Engineer: The target is preprotein translocase subunit SecB from Collinsella: MDSLKKQRIESSSITCVSKKVDRFSFDGGMTPKEGVKKSDGEFNVRNDITSAFSDENGVRFRQLNLVIELIPSDEGHYYRSEISVSGIYRAPSDLDDEAFDREALSFGIQDLYSFAKGIIENVAAGGVWGPLYLPQISFSM

The starting minibinder is: MSIHVELDLKVDVVLEGGEYKAKVKEKVEVEVDNDDDQDVEVGFTSTVEVDANGNTLIRNDLKVRFS

Analyst: All structures and binding outcomes here are predicted, not measured.

Engineer: What does K63Y+R65K+F66Q do to the binder?

Analyst: Predicted affinity is lower, so the starting design remains the parent sequence. In its fourth strand, Lys63 rests against target Asn44, Arg65 forms a salt bridge with target Glu42, and Phe66 nestles among target residues including Leu70 and Tyr78. The mutant cannot be placed reliably, and no single mutation can be blamed.

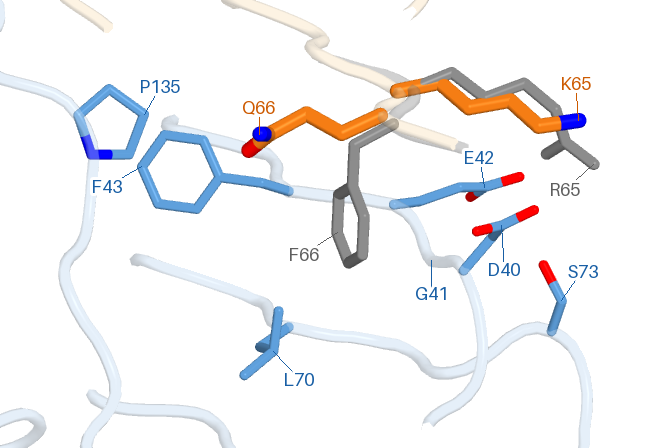
F66Q and R65K near target Glu42 and Leu70, with old side chains gray, new ones orange and target residues blue. Here and below, any dashes link polar atoms that lie close in one sampled model; the text goes by what most predictions agree on, which may be fewer bonds.

Engineer: And H4E?

Analyst: Predicted affinity is about the same, and the mutation is not kept. His4, in the binder's first strand, hydrogen-bonds to target Ser138 and Ser140, whereas glutamate only grazes Ser138. Those bonds seem dispensable in this background.

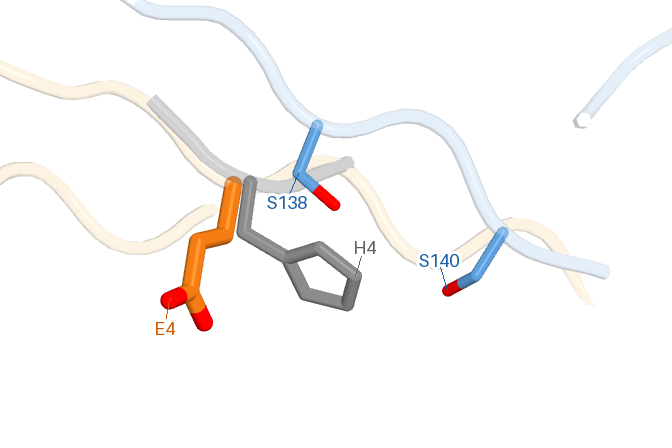
H4E beside target Ser138 and Ser140.

Engineer: How does M1L+L7I+F66K fare?

Analyst: It lowers predicted affinity and is dropped. In the parent sequence, Met1 leans on target Pro135, Leu7 on target Met141, and Phe66 on the target's Leu70 patch. Without a dependable model of the mutant complex, the cause stays open.

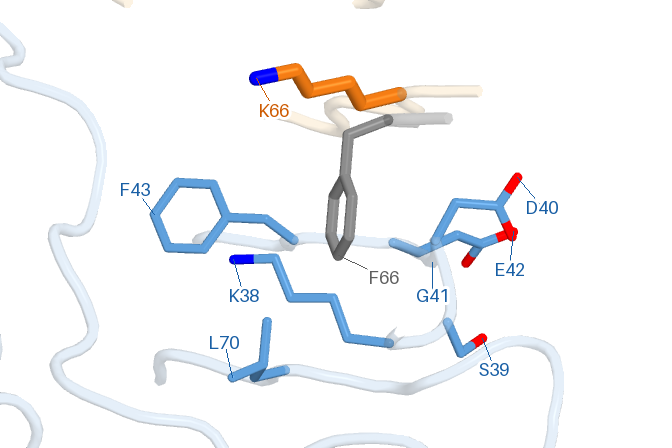
F66K near target Asp40, Glu42 and Leu70.

Engineer: What about V64Q?

Analyst: Predicted affinity is far lower, so valine stays. Binder Val64 pairs with the backbone of target Phe43 and sits against that residue. Glutamine yields no reliable complex, probably because a polar amide suits this aromatic neighbor poorly.

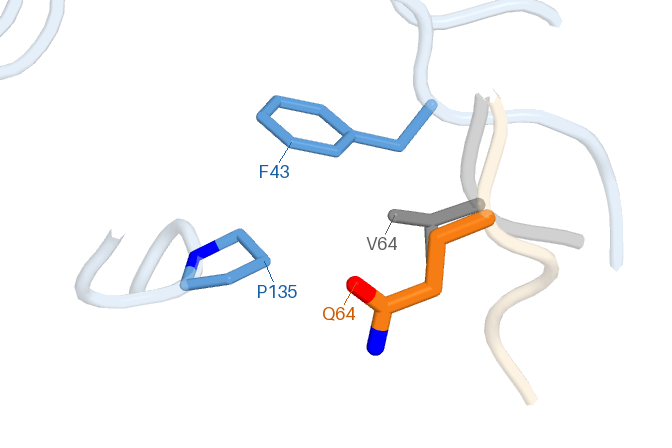
V64Q beside target Phe43 and Pro135.

Engineer: What comes of Q38M?

Analyst: Predicted affinity is higher, and this becomes the parent sequence. Gln38, in a binder loop, only brushes target Lys38, and methionine makes no lasting contact. Binder His4 gains packing against target Ser138, but any link is indirect.

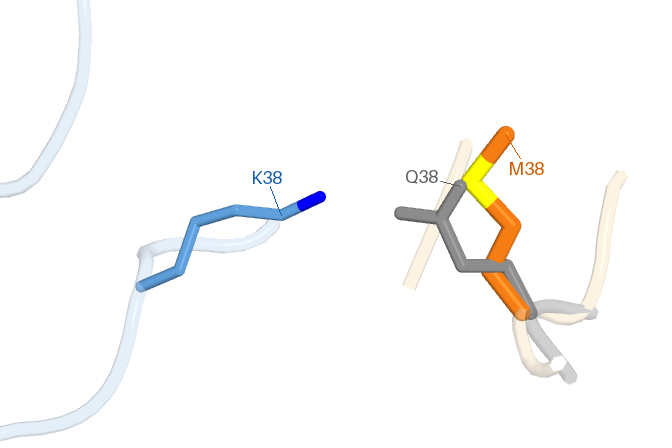
Q38M with target Lys38.

Engineer: And the step with A52P+L57I+F66S?

Analyst: It gives far lower predicted affinity and is discarded. Binder Ala52 lies in a loop without steady target contact, Leu57 skims target Ile49, and Phe66 fills its patch. No trustworthy arrangement emerges for the mutant. Proline might distort the loop, but this step does not isolate it.

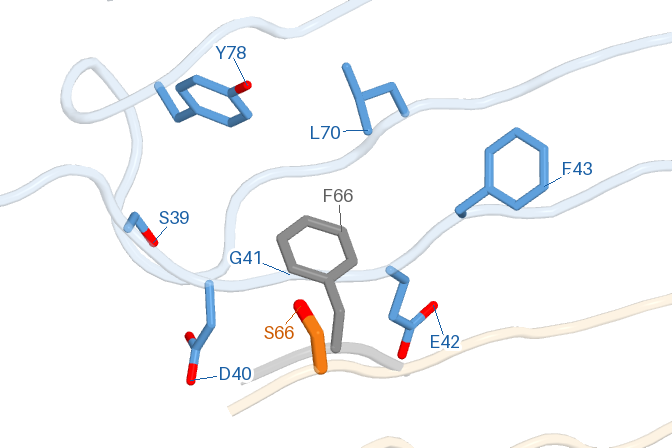
F66S near target Gly41, Leu70 and Tyr78.

Engineer: What happens with T45K+L57I+K63R?

Analyst: Predicted affinity rises, and all three carry forward. Binder Arg63 settles against target Asn44, which lysine only grazes in the parent sequence. Binder Lys45, in the third strand, has no steady contact, Ile57 still skims target Ile49, and Leu7 loses its packing with target Met141. Arginine's broader tip may help, though the credit cannot be divided.

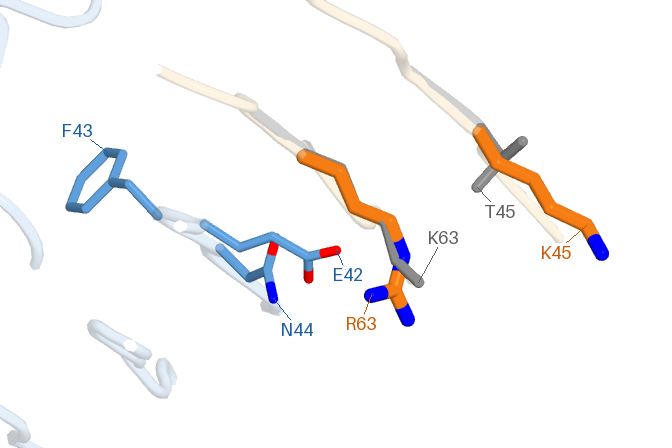
K63R and T45K, with target Glu42, Phe43 and Asn44.

Engineer: How about V5D+N60R+S67A?

Analyst: Predicted affinity falls sharply, so the parent sequence stands. Binder Val5 lies against target Phe139, Asn60 hydrogen-bonds to target Asn47, and Ser67 touches target Asp40. The mutant has no reliable placement. A charge beside the aromatic ring or a bulky arginine could each be responsible.

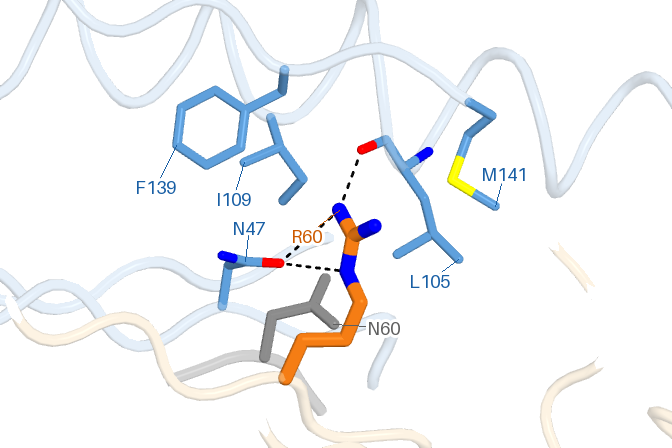
N60R near target Asn47, Leu105 and Phe139.

Engineer: And H4S+L7I+V64I?

Analyst: Predicted affinity is lower, and none is kept. Binder Ser4 loses histidine's hydrogen bonds to target Ser138 and Ser140. Both isoleucines preserve backbone pairing, with Ile7 reaching target Met141 and Ile64 still against target Phe43. The visible loss is at position 4, though glutamate's earlier neutrality makes that explanation uncertain.

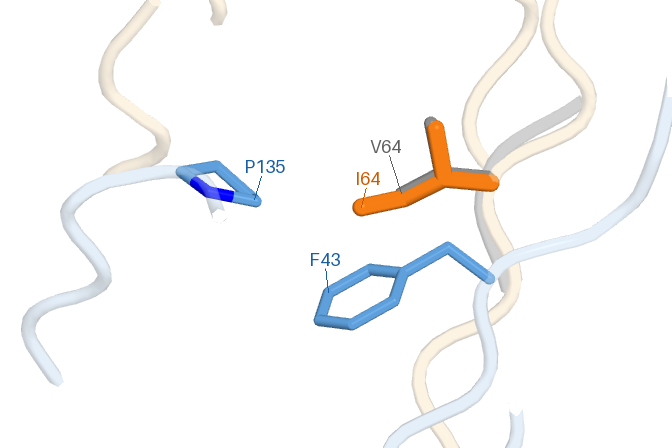
V64I beside target Phe43 and Pro135.

Engineer: What does F66L do?

Analyst: It lowers predicted affinity and is set aside. Leucine keeps the backbone hydrogen bond to target Gly41 but gives up the ring's packing with target Asp40, Gly41, Glu42, Leu70 and Tyr78. That packing appears useful in this parent sequence.

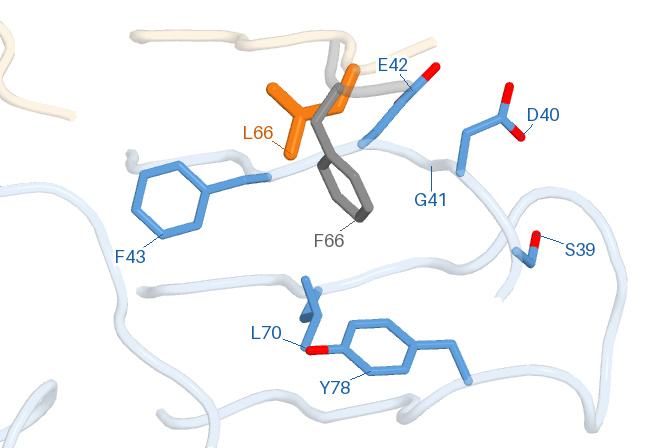
F66L near target Gly41, Leu70 and Tyr78.

Engineer: What about L9K+E49F+F66S?

Analyst: Predicted affinity is higher, making this the parent sequence. Binder Ser66 retains only the backbone bond to target Gly41, Lys9 loosens leucine's contact with target Met141, and third-strand Phe49 has no steady partner on the target. Elsewhere, binder Thr56 gains backbone bonding to target Ser51 and His4 meets target Phe139, while binder Ile3 and Ser67 lose packing. The extended strand pairing may offset the missing ring, but no mutation earns individual credit.

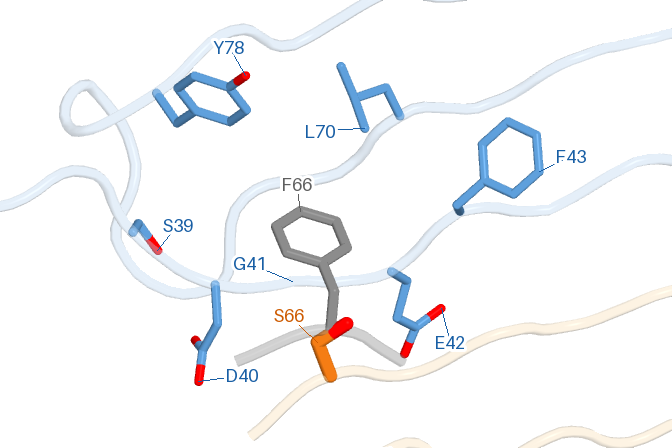
F66S near target Gly41, Leu70 and Tyr78.

Engineer: And E6R?

Analyst: It raises predicted affinity and is carried forward. At this first-strand position, glutamate and arginine alike only brush target Ser140 and Met141, so the contacts do not explain the gain.

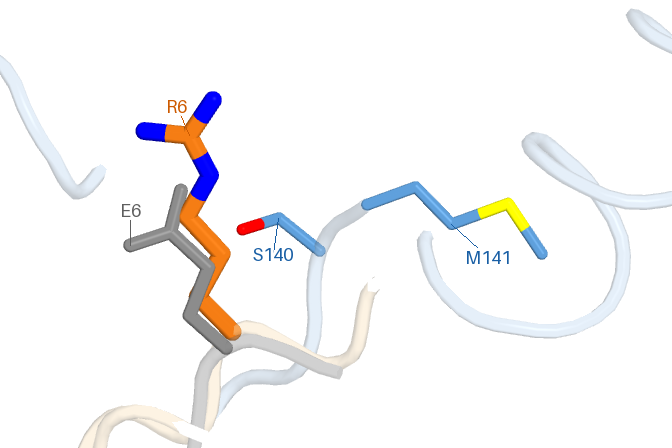
E6R beside target Ser140 and Met141.

Engineer: How does H4F fare?

Analyst: Predicted affinity is far lower, so histidine stays. Binder His4 now hydrogen-bonds to target Ser138 and Ser140 and fits against both, plus target Phe139. Phenylalanine keeps only the Ser138 packing, and binder Ser2, Val5 and Leu7 lose contacts while Ile3 gains some. A larger ring unable to make those bonds may shift the strand.

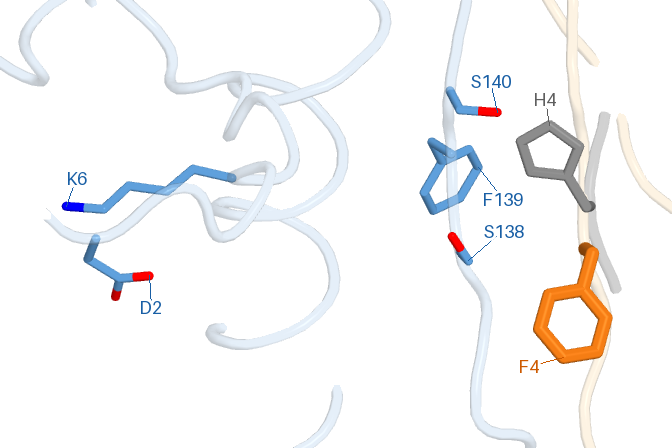
H4F beside target Ser138, Phe139 and Ser140.

Engineer: What comes of N60E?

Analyst: Predicted affinity drops steeply, and the mutation is rejected. Glutamate keeps backbone bonding to target Asn47 but loses asparagine's side-chain hydrogen bond and packing there. A short, neutral amide probably fits better than a longer, charged group.

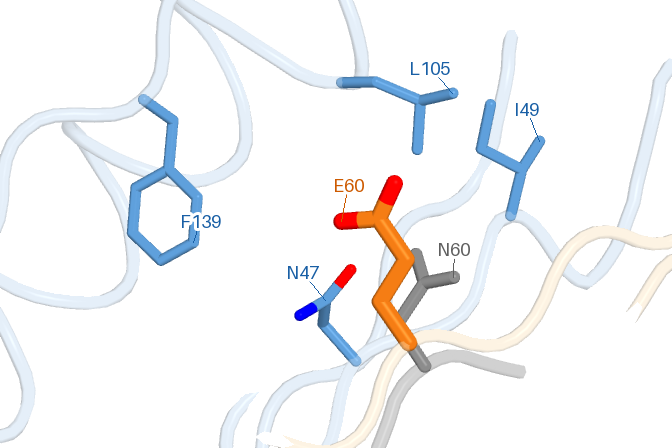
N60E near target Asn47 and Ile49.

Engineer: And D33E?

Analyst: Much lower predicted affinity leaves the parent sequence in place. Neither residue steadily contacts the target from this second-strand position. Binder Ser2 and His4 lose packing while Ile3 and Ile58 gain some, but why an extra methylene costs so much is unclear.

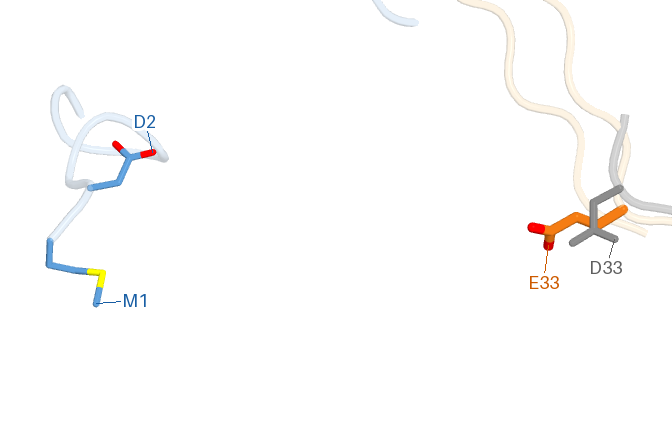
D33E with target Met1 and Asp2.

Engineer: What does V64I do alone?

Analyst: Predicted affinity is essentially unchanged, and valine is retained. Isoleucine preserves both backbone pairing and packing with target Phe43, suggesting either branched hydrophobe serves. A salt bridge appears between binder Asp61 and target Arg46, without evident benefit.

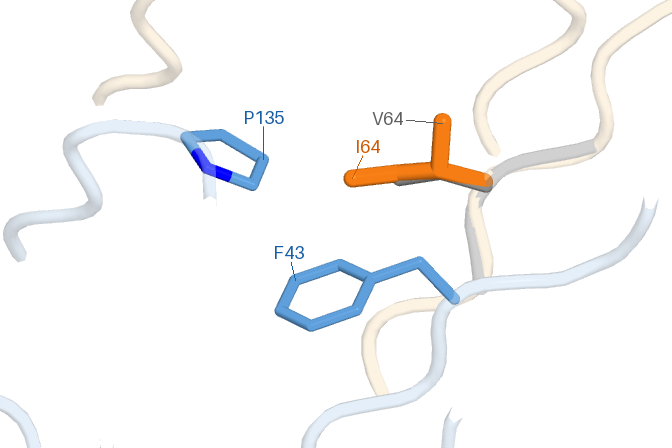
V64I beside target Phe43 and Pro135.

Engineer: How about M1N?

Analyst: Predicted affinity is far lower, so methionine remains. At the binder's N-terminus, asparagine keeps the backbone bond to target Gln136 but loses the contact with target Pro135. Binder His4 also loses packing, although Asp61 gains the bridge to target Arg46. Proline's nonpolar ring likely prefers a hydrophobic partner.

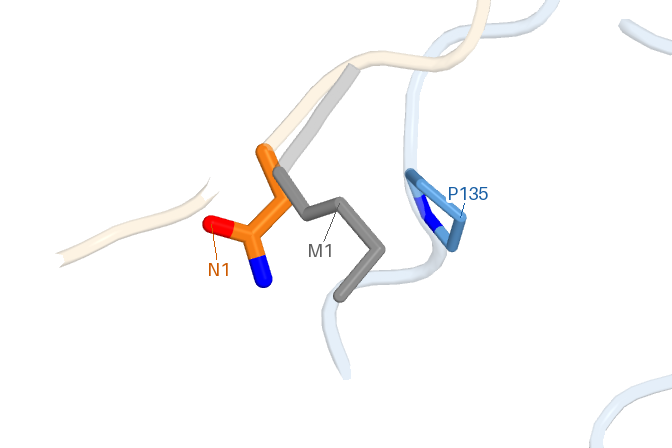
M1N beside target Pro135.

Engineer: Which design is best overall?

Analyst: The one carrying E6R+L9K+Q38M+T45K+E49F+L57I+K63R+F66S, with a confidently modelled interface and far higher predicted affinity than the start: MSIHVRLDKKVDVVLEGGEYKAKVKEKVEVEVDNDDDMDVEVGFKSTVFVDANGNTIIRNDLRVRSS

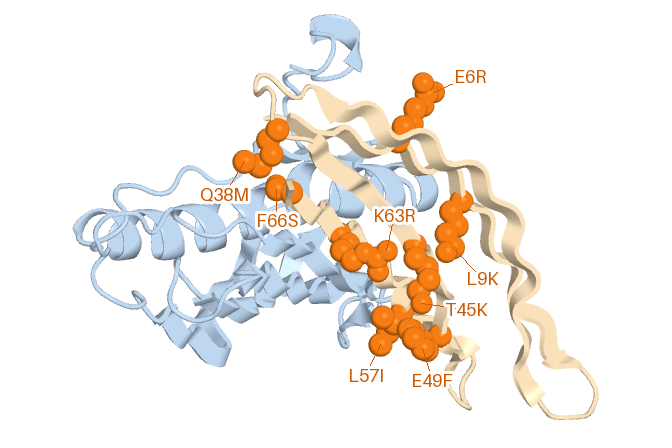
The whole final complex, with the target pale blue, the binder pale orange and mutated side chains as orange spheres.

Engineer: What does this target want from a binder?

Analyst: The predictions favor backbone pairing along two target strands: the binder's first strand follows target Gln136 to Ser140, and its fourth follows target Gly41 to Ser51.

Along the first, they favor binder Met1 against target Pro135, His4 bonding to target Ser138 and Ser140, and Val5 against target Phe139. Along the fourth, they favor a neutral amide at binder position 60 facing target Asn47, and valine or isoleucine at 64 against target Phe43. The best design also sets Arg63 against target Asn44, and pairs Arg59 and Arg65 with target Asp48 and Glu42. Binder position 66 prefers phenylalanine to leucine, yet accepts serine in one combination.

The changes to avoid in the binder are asparagine at 1, phenylalanine at 4, glutamate at 60 and glutamine at 64. The predictions also favor binder Arg6, Asp33 and Met38, so positions with little target contact should not be assumed free to change.